# Mutations in an antibody Fv modelled against a DUF1292 protein

The target was a DUF1292 domain-containing protein from Bacillota.

Target sequence: MKEDYGNDFVTIIDDEGNEFELELLDTIDYNGESYAAFLPTDMDEDDPDYGLILLNIVTDENGDELYESIDDDEKLEQVHQMFLTIFEAEADDEE

Starting heavy chain (HC) and light chain (LC), each numbered sequentially: VH: EVQLQESGAELMKPGASVKISCKATGYNFNSYFMEWIKQRPGHSLEWIGEILPEYGITYYNEKVKGKVTFTADASSNTAYMQLSSLTSEDSAVYYCARNERGHFYWGQGTTLTVSS VL: DIELTQSPATLSVTPGDSVSLSCRASQSVKNKLHWYQQKSHESPRLLIKYASTLESGIPSRFSGSGSGTDFTLSINSVETEDFGVYFCQQSKSRSTTFGGGTKLDIK

Computed backbone of the complex, before any changes:
Amino acid sequence: MKEDYGNDFVTIIDDEGNEFELELLDTIDYNGESYAAFLPTDMDEDDPDYGLILLNIVTDENGDELYESIDDDEKLEQVHQMFLTIFEAEADDEE
Amino acid sequence: EVQLQESGAELMKPGASVKISCKATGYNFNSYFMEWIKQRPGHSLEWIGEILPEYGITYYNEKVKGKVTFTADASSNTAYMQLSSLTSEDSAVYYCARNERGHFYWGQGTTLTVSS
Amino acid sequence: DIELTQSPATLSVTPGDSVSLSCRASQSVKNKLHWYQQKSHESPRLLIKYASTLESGIPSRFSGSGSGTDFTLSINSVETEDFGVYFCQQSKSRSTTFGGGTKLDIK
């Protein structure tokens, strides 16, 4: 995985009020839509819920960017495969 | 053996558009980013951007926004770079390159000359 | 953008001399620094990847060292086929950048 120039972090609040800190890994534009991939920063890698978090990027009336859930399961899987393909193409050698 | 074969030299007039091709053999075309790099005489190499042929995902250098478009055709293992609204500043050698985890394996280059 | 500064711009030597070429990054690129040779009218050829790993098929008289911001390409006992231009490239950022090159000339 190529290292990007700097890191951005966001906090997401779920429906139960739990806060999660996420590290932004990358964004893509595809078919007029924008997507972001994140990893949790405050979760153990051994946690069964640890993994990529994929969100849609939308712009509100004021020009501010927001992150929304990807509710369509087929779209979510497609976006997941796109990011995995990007990450595999950028992967460093590991020893 | 991995080989990248670029299209031949181009002589163009200002204001025109040109499309340079890069045909890849010897590796899985869809699985690696294809890079595009500009070399003007007396200037450093300048990264233009890249395309991942699977899904057609592109990243462009901000300095070339609106000037350049990348496409790829998996059926022919060929990547393309289109340059629009040509000026003399676009005269250069253009390379395609396969990105192997950060370092590049280069095509032979395409010379573009823009003159009236 | 991460700026790479190469020095010297030109280096004139006699075959058999040993030389060192410098590449300095404006911020840390860790080991994501690669070296290329470009001869007249040819495309660049990869010599060293990840600061110090010699590419297959490249003579062992070439070596690379450094990490972070300061990197060196060394050529032990320059041969006549080594004359040309040498570039460094950083791949720490997706927006990869290149140094301005060092021209290695015959004296």
């Amino acid at each position: 995985m190529k290292e990007d120039y700097g890191n951005d972090f966001v906090t997401i609040i779920d429906d139960e009020g739990n806060e999660f800190e996420l590290e932004l890994l990358d964004t893509i534009d595809y078919n007029g839509e924008s997507y972001a991939a994140f990893l949790p920063t405050d979760m153990d890698e051994d946690d069964p819920d640890y993994g990529l978090i994929l969100l849609n990027i939308v712009t509100d009336e004021n020009g501010d960017e927001l992150y929304e859930s990807i509710d369509d399961d087929e779209k979510l899987e497609q976006v997941h495969q796109m990011f995995l393909t990007i990450f595999e193409a950028e992967a460093d050698d590991e020893e | 053996e991995v080989q990248l074969q670029e299209s031949g030299a181009e002589l163009m007039k200002p204001g025109a558009s040109v499309k340079i091709s890069c045909k890849a053999t010897g590796y899985n075309f869809n699985s690696y980013f294809m890079e595009w790099i500009k070399q003007r005489p007396g200037h450093s190499l300048e990264w233009i951007g890249e395309i991942l042929p699977e899904y057609g995902i592109t990243y462009y250098n901000e300095k070339v926004k609106g000037k350049v478009t990348f496409t790829a055709d998996a059926s022919s293992n060929t990547a393309y770079m289109q340059l629009s609204s040509l000026t003399s500043e676009d005269s250069a050698v253009y390379y395609c390159a396969r990105n192997e985890r950060g370092h590049f394996y280069w095509g032979q280059g395409t010379t573009l000359t823009v003159s009236s | 953008d991460i700026e790479l500064t190469q020095s010297p711009a030109t280096l004139s030597v006699t075959p058999g001399d040993s030389v060192s070429l410098s590449c300095r990054a404006s911020q840390s690129v860790k080991n994501k620094l690669h070296w290329y040779q470009q001869k007249s009218h040819e495309s660049p050829r990869l010599l060293i990847k990840y600061a110090s790993t010699l590419e297959s098929g490249i003579p062992s008289r070439f070596s690379g060292s450094g990490s972070g911001t300061d990197f060196t390409l060394s050529i032990n006992s320059v041969e006549t086929e080594d004359f040309g231009v040498y570039f460094c490239q950083q791949s720490k950022s997706r927006s990869t950048t290149f140094g301005g090159g060092t021209k290695l000339d015959i004296k």

All structures and binding changes were computed, not measured.

## HC Y55R and N99F

The first variant changed HC Y to R at position 55 and N to F at position 99. Y55 had rested against target M82 and T85, while N99 had no stable contact. Following these mutations, predicted binding was far worse than in the starting parent. No reliable pose emerged; placing a charge beside M82 may have contributed.

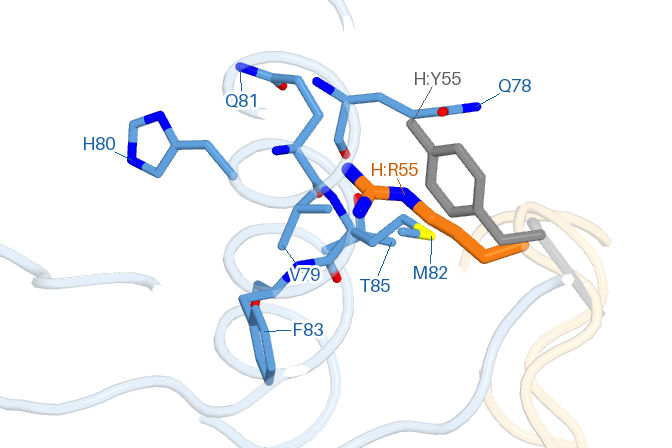
HC Y55R overlaid on the parent's pose near target M82 and T85, with the old side chain gray, the new orange and target residues blue. Here and below, any dashes link polar atoms that lie close in one sampled model; some don't hold up in repeat predictions, and the text doesn't count them.

## HC Y59A and LC K30R

HC Y to A at position 59 accompanied LC K to R at position 30. Only Y59 had engaged the target, hydrogen bonding to D26. Predicted affinity worsened sharply. The complex could not be placed with confidence, possibly because alanine left a gap where the ring had been.

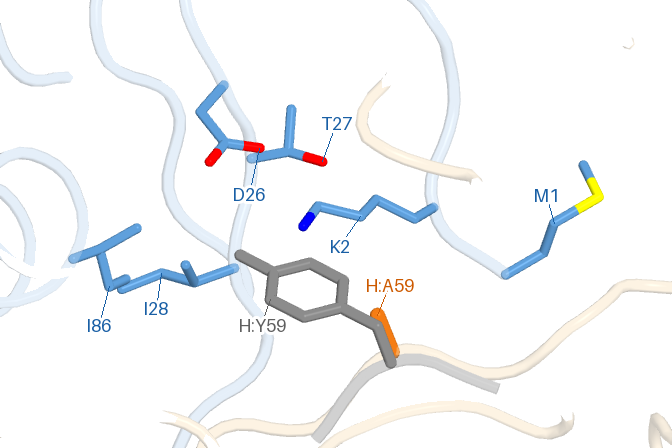
HC Y59A near target D26, T27 and I28.

## HC F33V, LC K92Y and S93W

HC F to V at position 33 joined LC K to Y at position 92 and S to W at position 93. F33 had contacted target I86, A89 and E90, K92 had grazed D4, and S93 had no lasting partner. The mutations rendered the binder far less potent in the prediction. Its pose was uncertain, and either lost hydrophobic packing or added LC bulk could have been responsible.

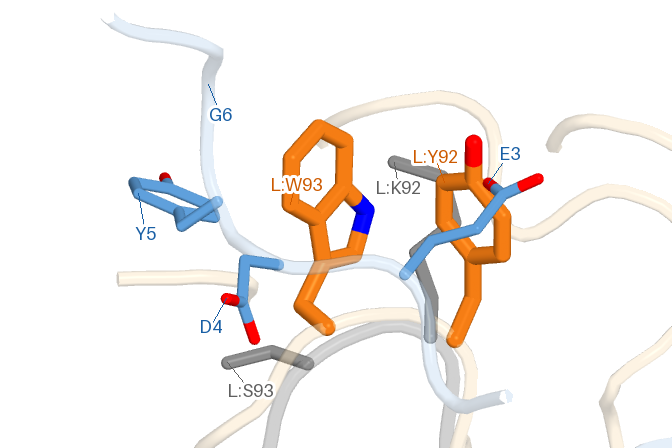
LC K92Y and S93W overlaid on the parent's pose near target E3, D4 and Y5.

## HC E54T, LC Q27F and R94N

This variant combined HC E to T at position 54 with LC Q to F at position 27 and R to N at position 94. E54 had brushed target T85, Q27 had no stable contact, and R94 had formed salt bridges with D26 and E90. The model suggested much lower affinity. No dependable pose remained, plausibly because neutral asparagine could not pair with the two carboxylates.

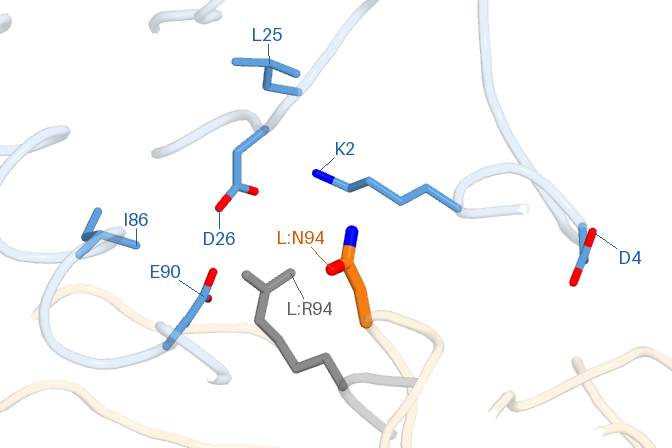
LC R94N near target D4, D26 and E90.

## LC K30G and S93Q

LC K to G at position 30 and S to Q at position 93 replaced residues without persistent target contacts. Given these mutations, the binder was expected to bind about as before, and the parent was retained. Q93 only skimmed target K2, E3 and D4, and G30 stayed unengaged, suggesting that both sites were peripheral.

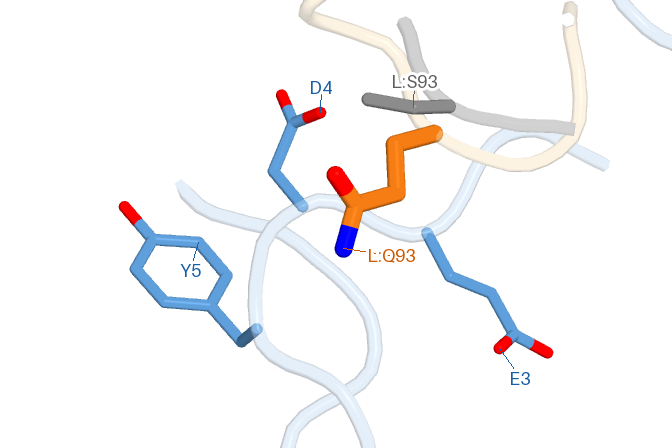
LC S93Q near target E3, D4 and Y5.

## HC L52F and R101K

HC L to F at position 52 was paired with R to K at position 101. L52 had lain against target T85 and I86. R101 had contacted A91 and D92, hydrogen bonded to the A91 backbone and formed a salt bridge with D93. Following these mutations, the target was predicted to be bound better, and the variant became the parent.

F52 additionally reached target A89, while K101 gave up the salt bridge and bonded to the E88 and A91 backbones. Broader helix coverage, or an amine suited to the carbonyls at the helix end, may have outweighed the lost contacts of HC F33 with A89 and HC I57 with M82.

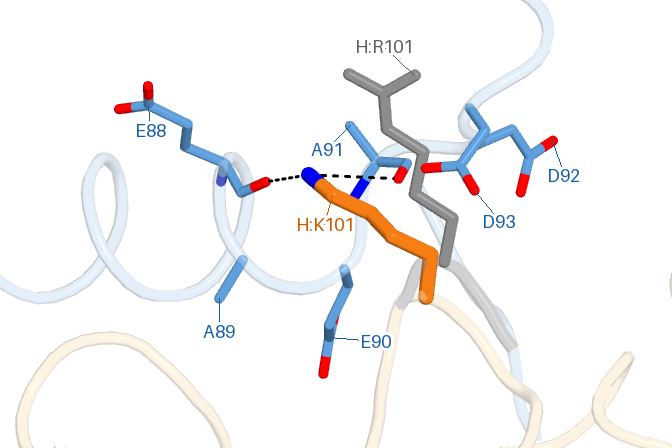
HC R101K near target E88, A91, D92 and D93.

## HC E54Q and Y55F

The HC received E to Q at position 54 and Y to F at position 55. E54 had grazed target T85; Y55 had packed against Y30, M82 and T85 and hydrogen bonded to T85. Computed affinity was roughly maintained, and the parent stayed. Q54 still grazed T85 and F55 kept the packing, so the hydroxyl appeared dispensable.

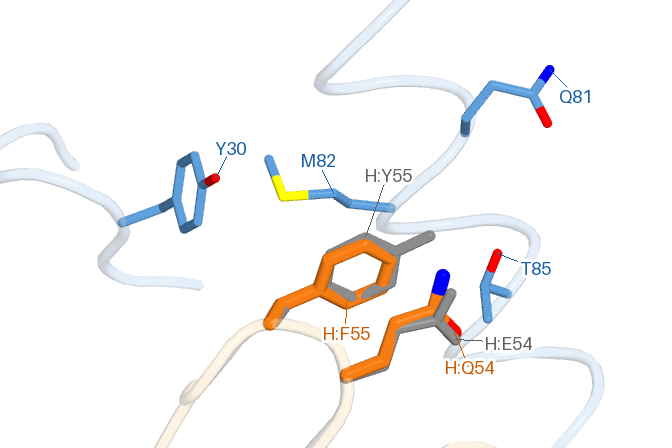
HC E54Q and Y55F near target Y30, M82 and T85.

## HC E100D and H103P, LC S95Q

HC E to D at position 100 and H to P at position 103 accompanied LC S to Q at position 95. Only S95 had a stable contact, a backbone hydrogen bond to target D4. The mutations made the modelled binder more potent and were carried forward. None of the new residues held the target, but HC K101 gained packing against A89. A subtle reshaping of CDR-H3 was possible, though direct contacts did not explain the gain.

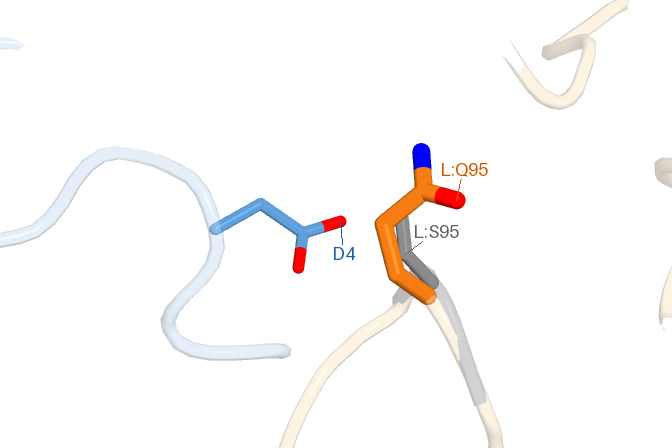
LC S95Q near target D4.

## HC F52V and Y59T, LC K30R

HC F to V at position 52 and Y to T at position 59 joined LC K to R at position 30. F52 had covered target T85, I86 and A89, Y59 had bonded to D26 and the T27 backbone, and K30 now paired with E94. The model put affinity far below the parent's. No credible pose was found, perhaps because two short, branched side chains could not fill the space of two rings.

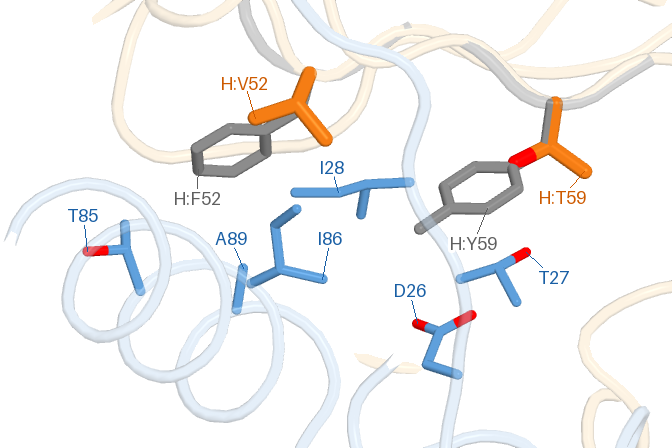
HC F52V and Y59T overlaid on the parent's pose near target D26, T27, I86 and A89.

## HC S31D, LC S93D and R94D

The mutations were HC S to D at position 31, LC S to D at position 93 and LC R to D at position 94. S31 had brushed target A89, and S93 had brushed K2 through D4. R94 had contacted K2 and formed salt bridges with D4, D26 and E90. With these aspartates, the binder was expected to bind worse. HC D31 still brushed A89, but LC D93 sat near target D4 and LC D94 near target E90, suggesting repulsion. The HC Y59 bond to T27 and an LC K92 salt bridge to E3 also disappeared.

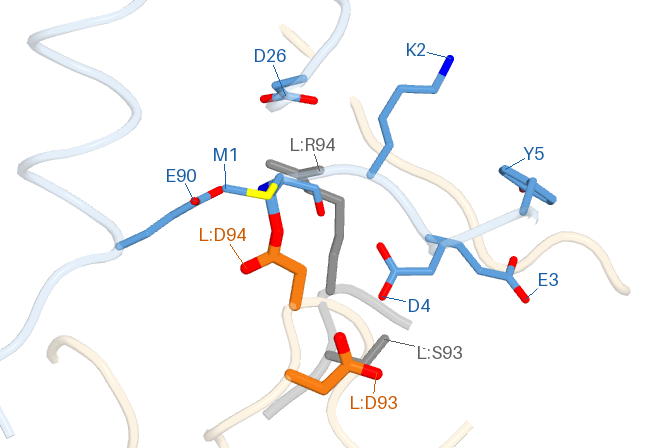
LC S93D and R94D near target D4, D26 and E90.

## HC I57L and Y59F, LC N31D

HC I to L at position 57 and Y to F at position 59 came with LC N to D at position 31. I57 had touched target I28 and I86, Y59 had bonded to D26 and T27, and N31 had touched E95. Afterwards, predicted binding about matched that of the parent, which was kept. L57 added target Y30, F59 made only glancing contacts, D31 disengaged, and LC K30 gained a salt bridge with E95. Either the ring sufficed at position 59 or the gains offset its lost hydrogen bonds.

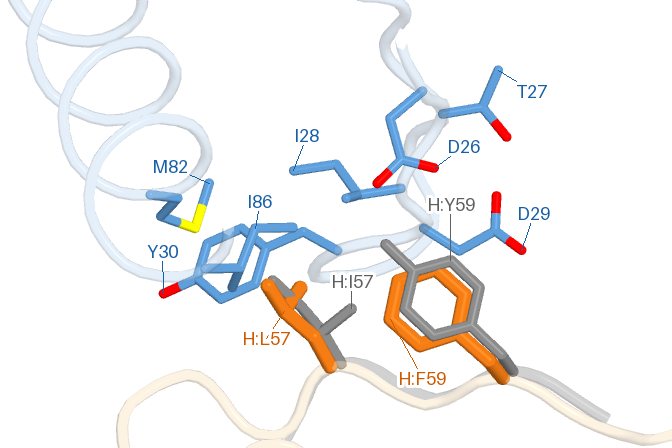
HC I57L and Y59F near target D26, I28, Y30 and I86.

## HC Y55F, LC K30G and S93Q

HC Y to F at position 55 was combined with LC K to G at position 30 and S to Q at position 93. Y55 had engaged target Y30, M82 and T85, K30 had paired with E94, and S93 had skimmed K2 through D4. Predicted affinity held about level, leaving the parent in place. F55 preserved the packing and Q93 grazed K2; the lost T85 hydrogen bond and E94 salt bridge apparently mattered little.

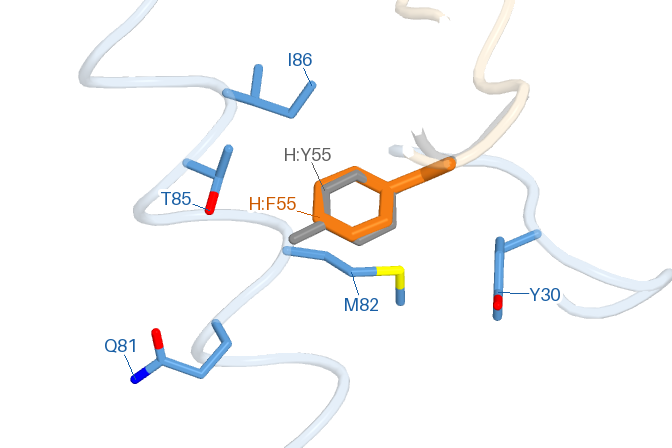
HC Y55F near target Y30, M82 and T85.

## HC E54K, LC K92L and S93Q

HC E to K at position 54 accompanied LC K to L at position 92 and S to Q at position 93. E54 had grazed target T85, and S93 had grazed K2 through D4. K92 had held E3 through packing, a salt bridge and a bond between backbones. The mutations raised predicted binding potency, giving a new parent.

L92 kept all but the salt bridge, Q93 remained marginal, K54 had no stable contact, and HC E50 lost a salt bridge with target K2. These contacts did not account for the gain, although removing a negative charge at position 54 may have suited the acidic target.

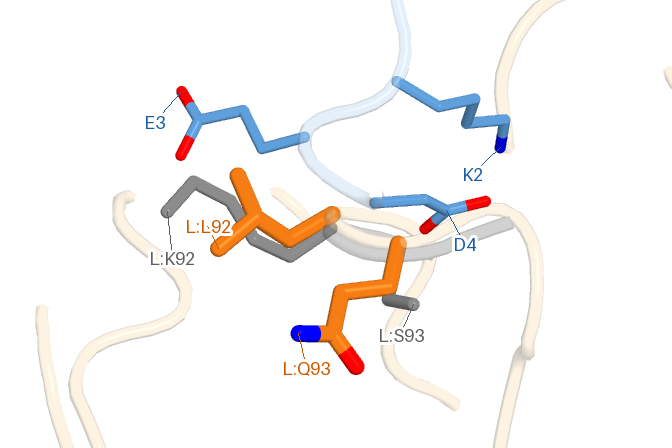
LC K92L and S93Q near target K2, E3 and D4.

## HC Y55L, I57D and N99S

The HC received Y to L at position 55, I to D at position 57 and N to S at position 99. Y55 had engaged target Y30, M82 and T85, I57 had contacted I28, and N99 had brushed K2. The model suggested that affinity fell steeply. The pose was unresolved; losing the ring and putting a carboxylate against a hydrophobic patch were both plausible causes.

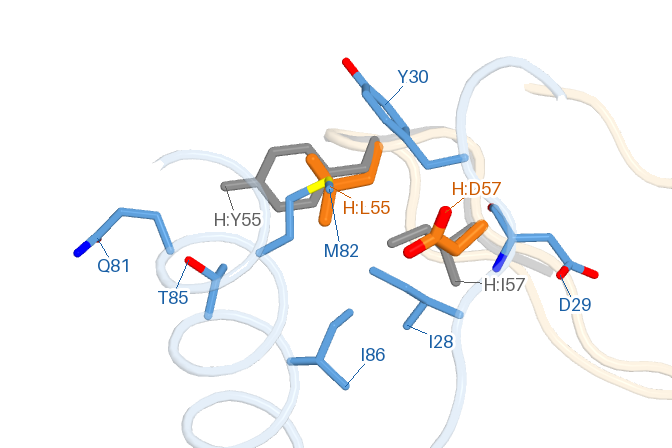
HC Y55L and I57D overlaid on the parent's pose near target I28, Y30 and M82.

## HC Y55L and K101R

HC Y to L at position 55 was paired with K to R at position 101. Y55 had contacted target Y30, M82 and T85, while K101 had lain along A89 through D92 and bonded to the E88 and A91 backbones. Given this pair, the binder was expected to bind far worse. L55 lost Y30 and the T85 hydrogen bond, and R101 bonded to A89 instead of A91. HC I57 gained M82, but LC Y50 lost D92 and LC L92 lost its backbone bond to E3. Either mutation might have shifted the wider interface.

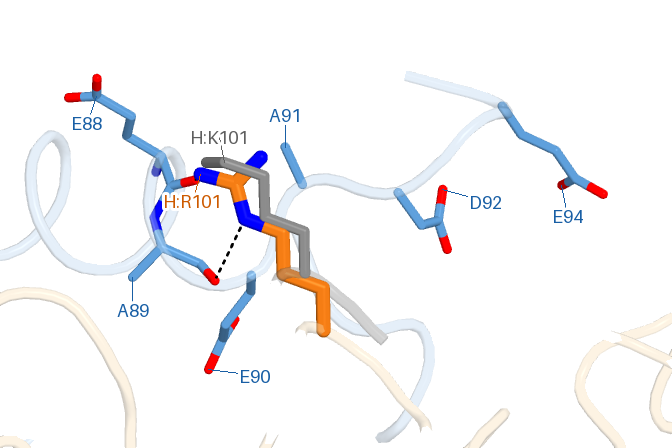
HC K101R near target E88, A89, A91 and D92.

## LC K32Y, Y50N and R94N

The LC received K to Y at position 32, Y to N at position 50 and R to N at position 94. K32 and Y50 had packed against target D92, K32 also forming a salt bridge, and R94 had paired with D4, D26 and E90. Following these mutations, predicted binding was far weaker. No trustworthy pose emerged, probably reflecting in part the removal of two positive charges facing acidic residues.

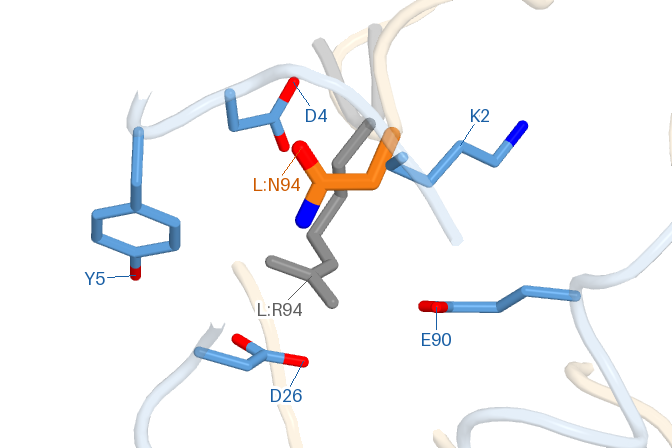
LC R94N overlaid on the parent's pose near target D4, D26 and E90.

## Final design and target preferences

The best design carried HC F52, K54, D100, K101 and P103 with LC L92, Q93 and Q95. Its predicted binding was far better than at the start, and its interface was modelled with moderate confidence.

Final sequence: VH: EVQLQESGAELMKPGASVKISCKATGYNFNSYFMEWIKQRPGHSLEWIGEIFPKYGITYYNEKVKGKVTFTADASSNTAYMQLSSLTSEDSAVYYCARNDKGPFYWGQGTTLTVSS VL: DIELTQSPATLSVTPGDSVSLSCRASQSVKNKLHWYQQKSHESPRLLIKYASTLESGIPSRFSGSGSGTDFTLSINSVETEDFGVYFCQQSLQRQTTFGGGTKLDIK

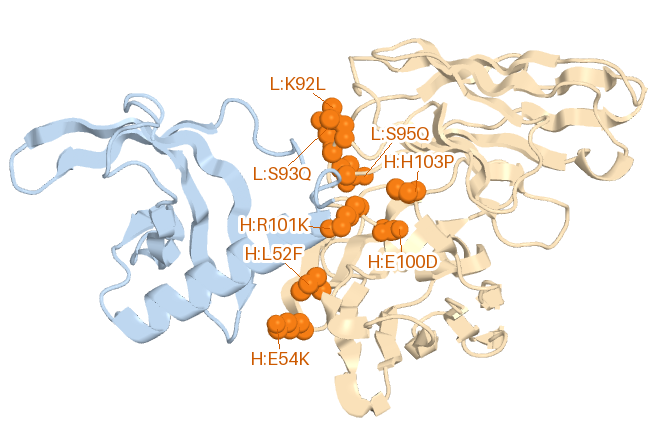
The final complex, with the target pale blue, the binder pale orange and mutated side chains as orange spheres.

Because mutations always came in groups, individual preferences remained inferences. The predictions favored a hydrophobic HC surface against target I28, Y30 and the helix spanning M82 to E90: F33, F52, Y or F at position 55, and I or L at position 57. They also favored an aromatic residue at HC position 59 near target D26, HC K101 at the helix end, LC K32 and Y50 beside D92, and LC R94 among D4, D26 and E90. LC position 92 held the E3 backbone without needing a charge, and LC position 30 tolerated glycine. The predictions disfavored variants that traded the HC rings for small, aliphatic or charged side chains, removed LC R94, or placed aspartate against the hydrophobic patch or the acidic cluster.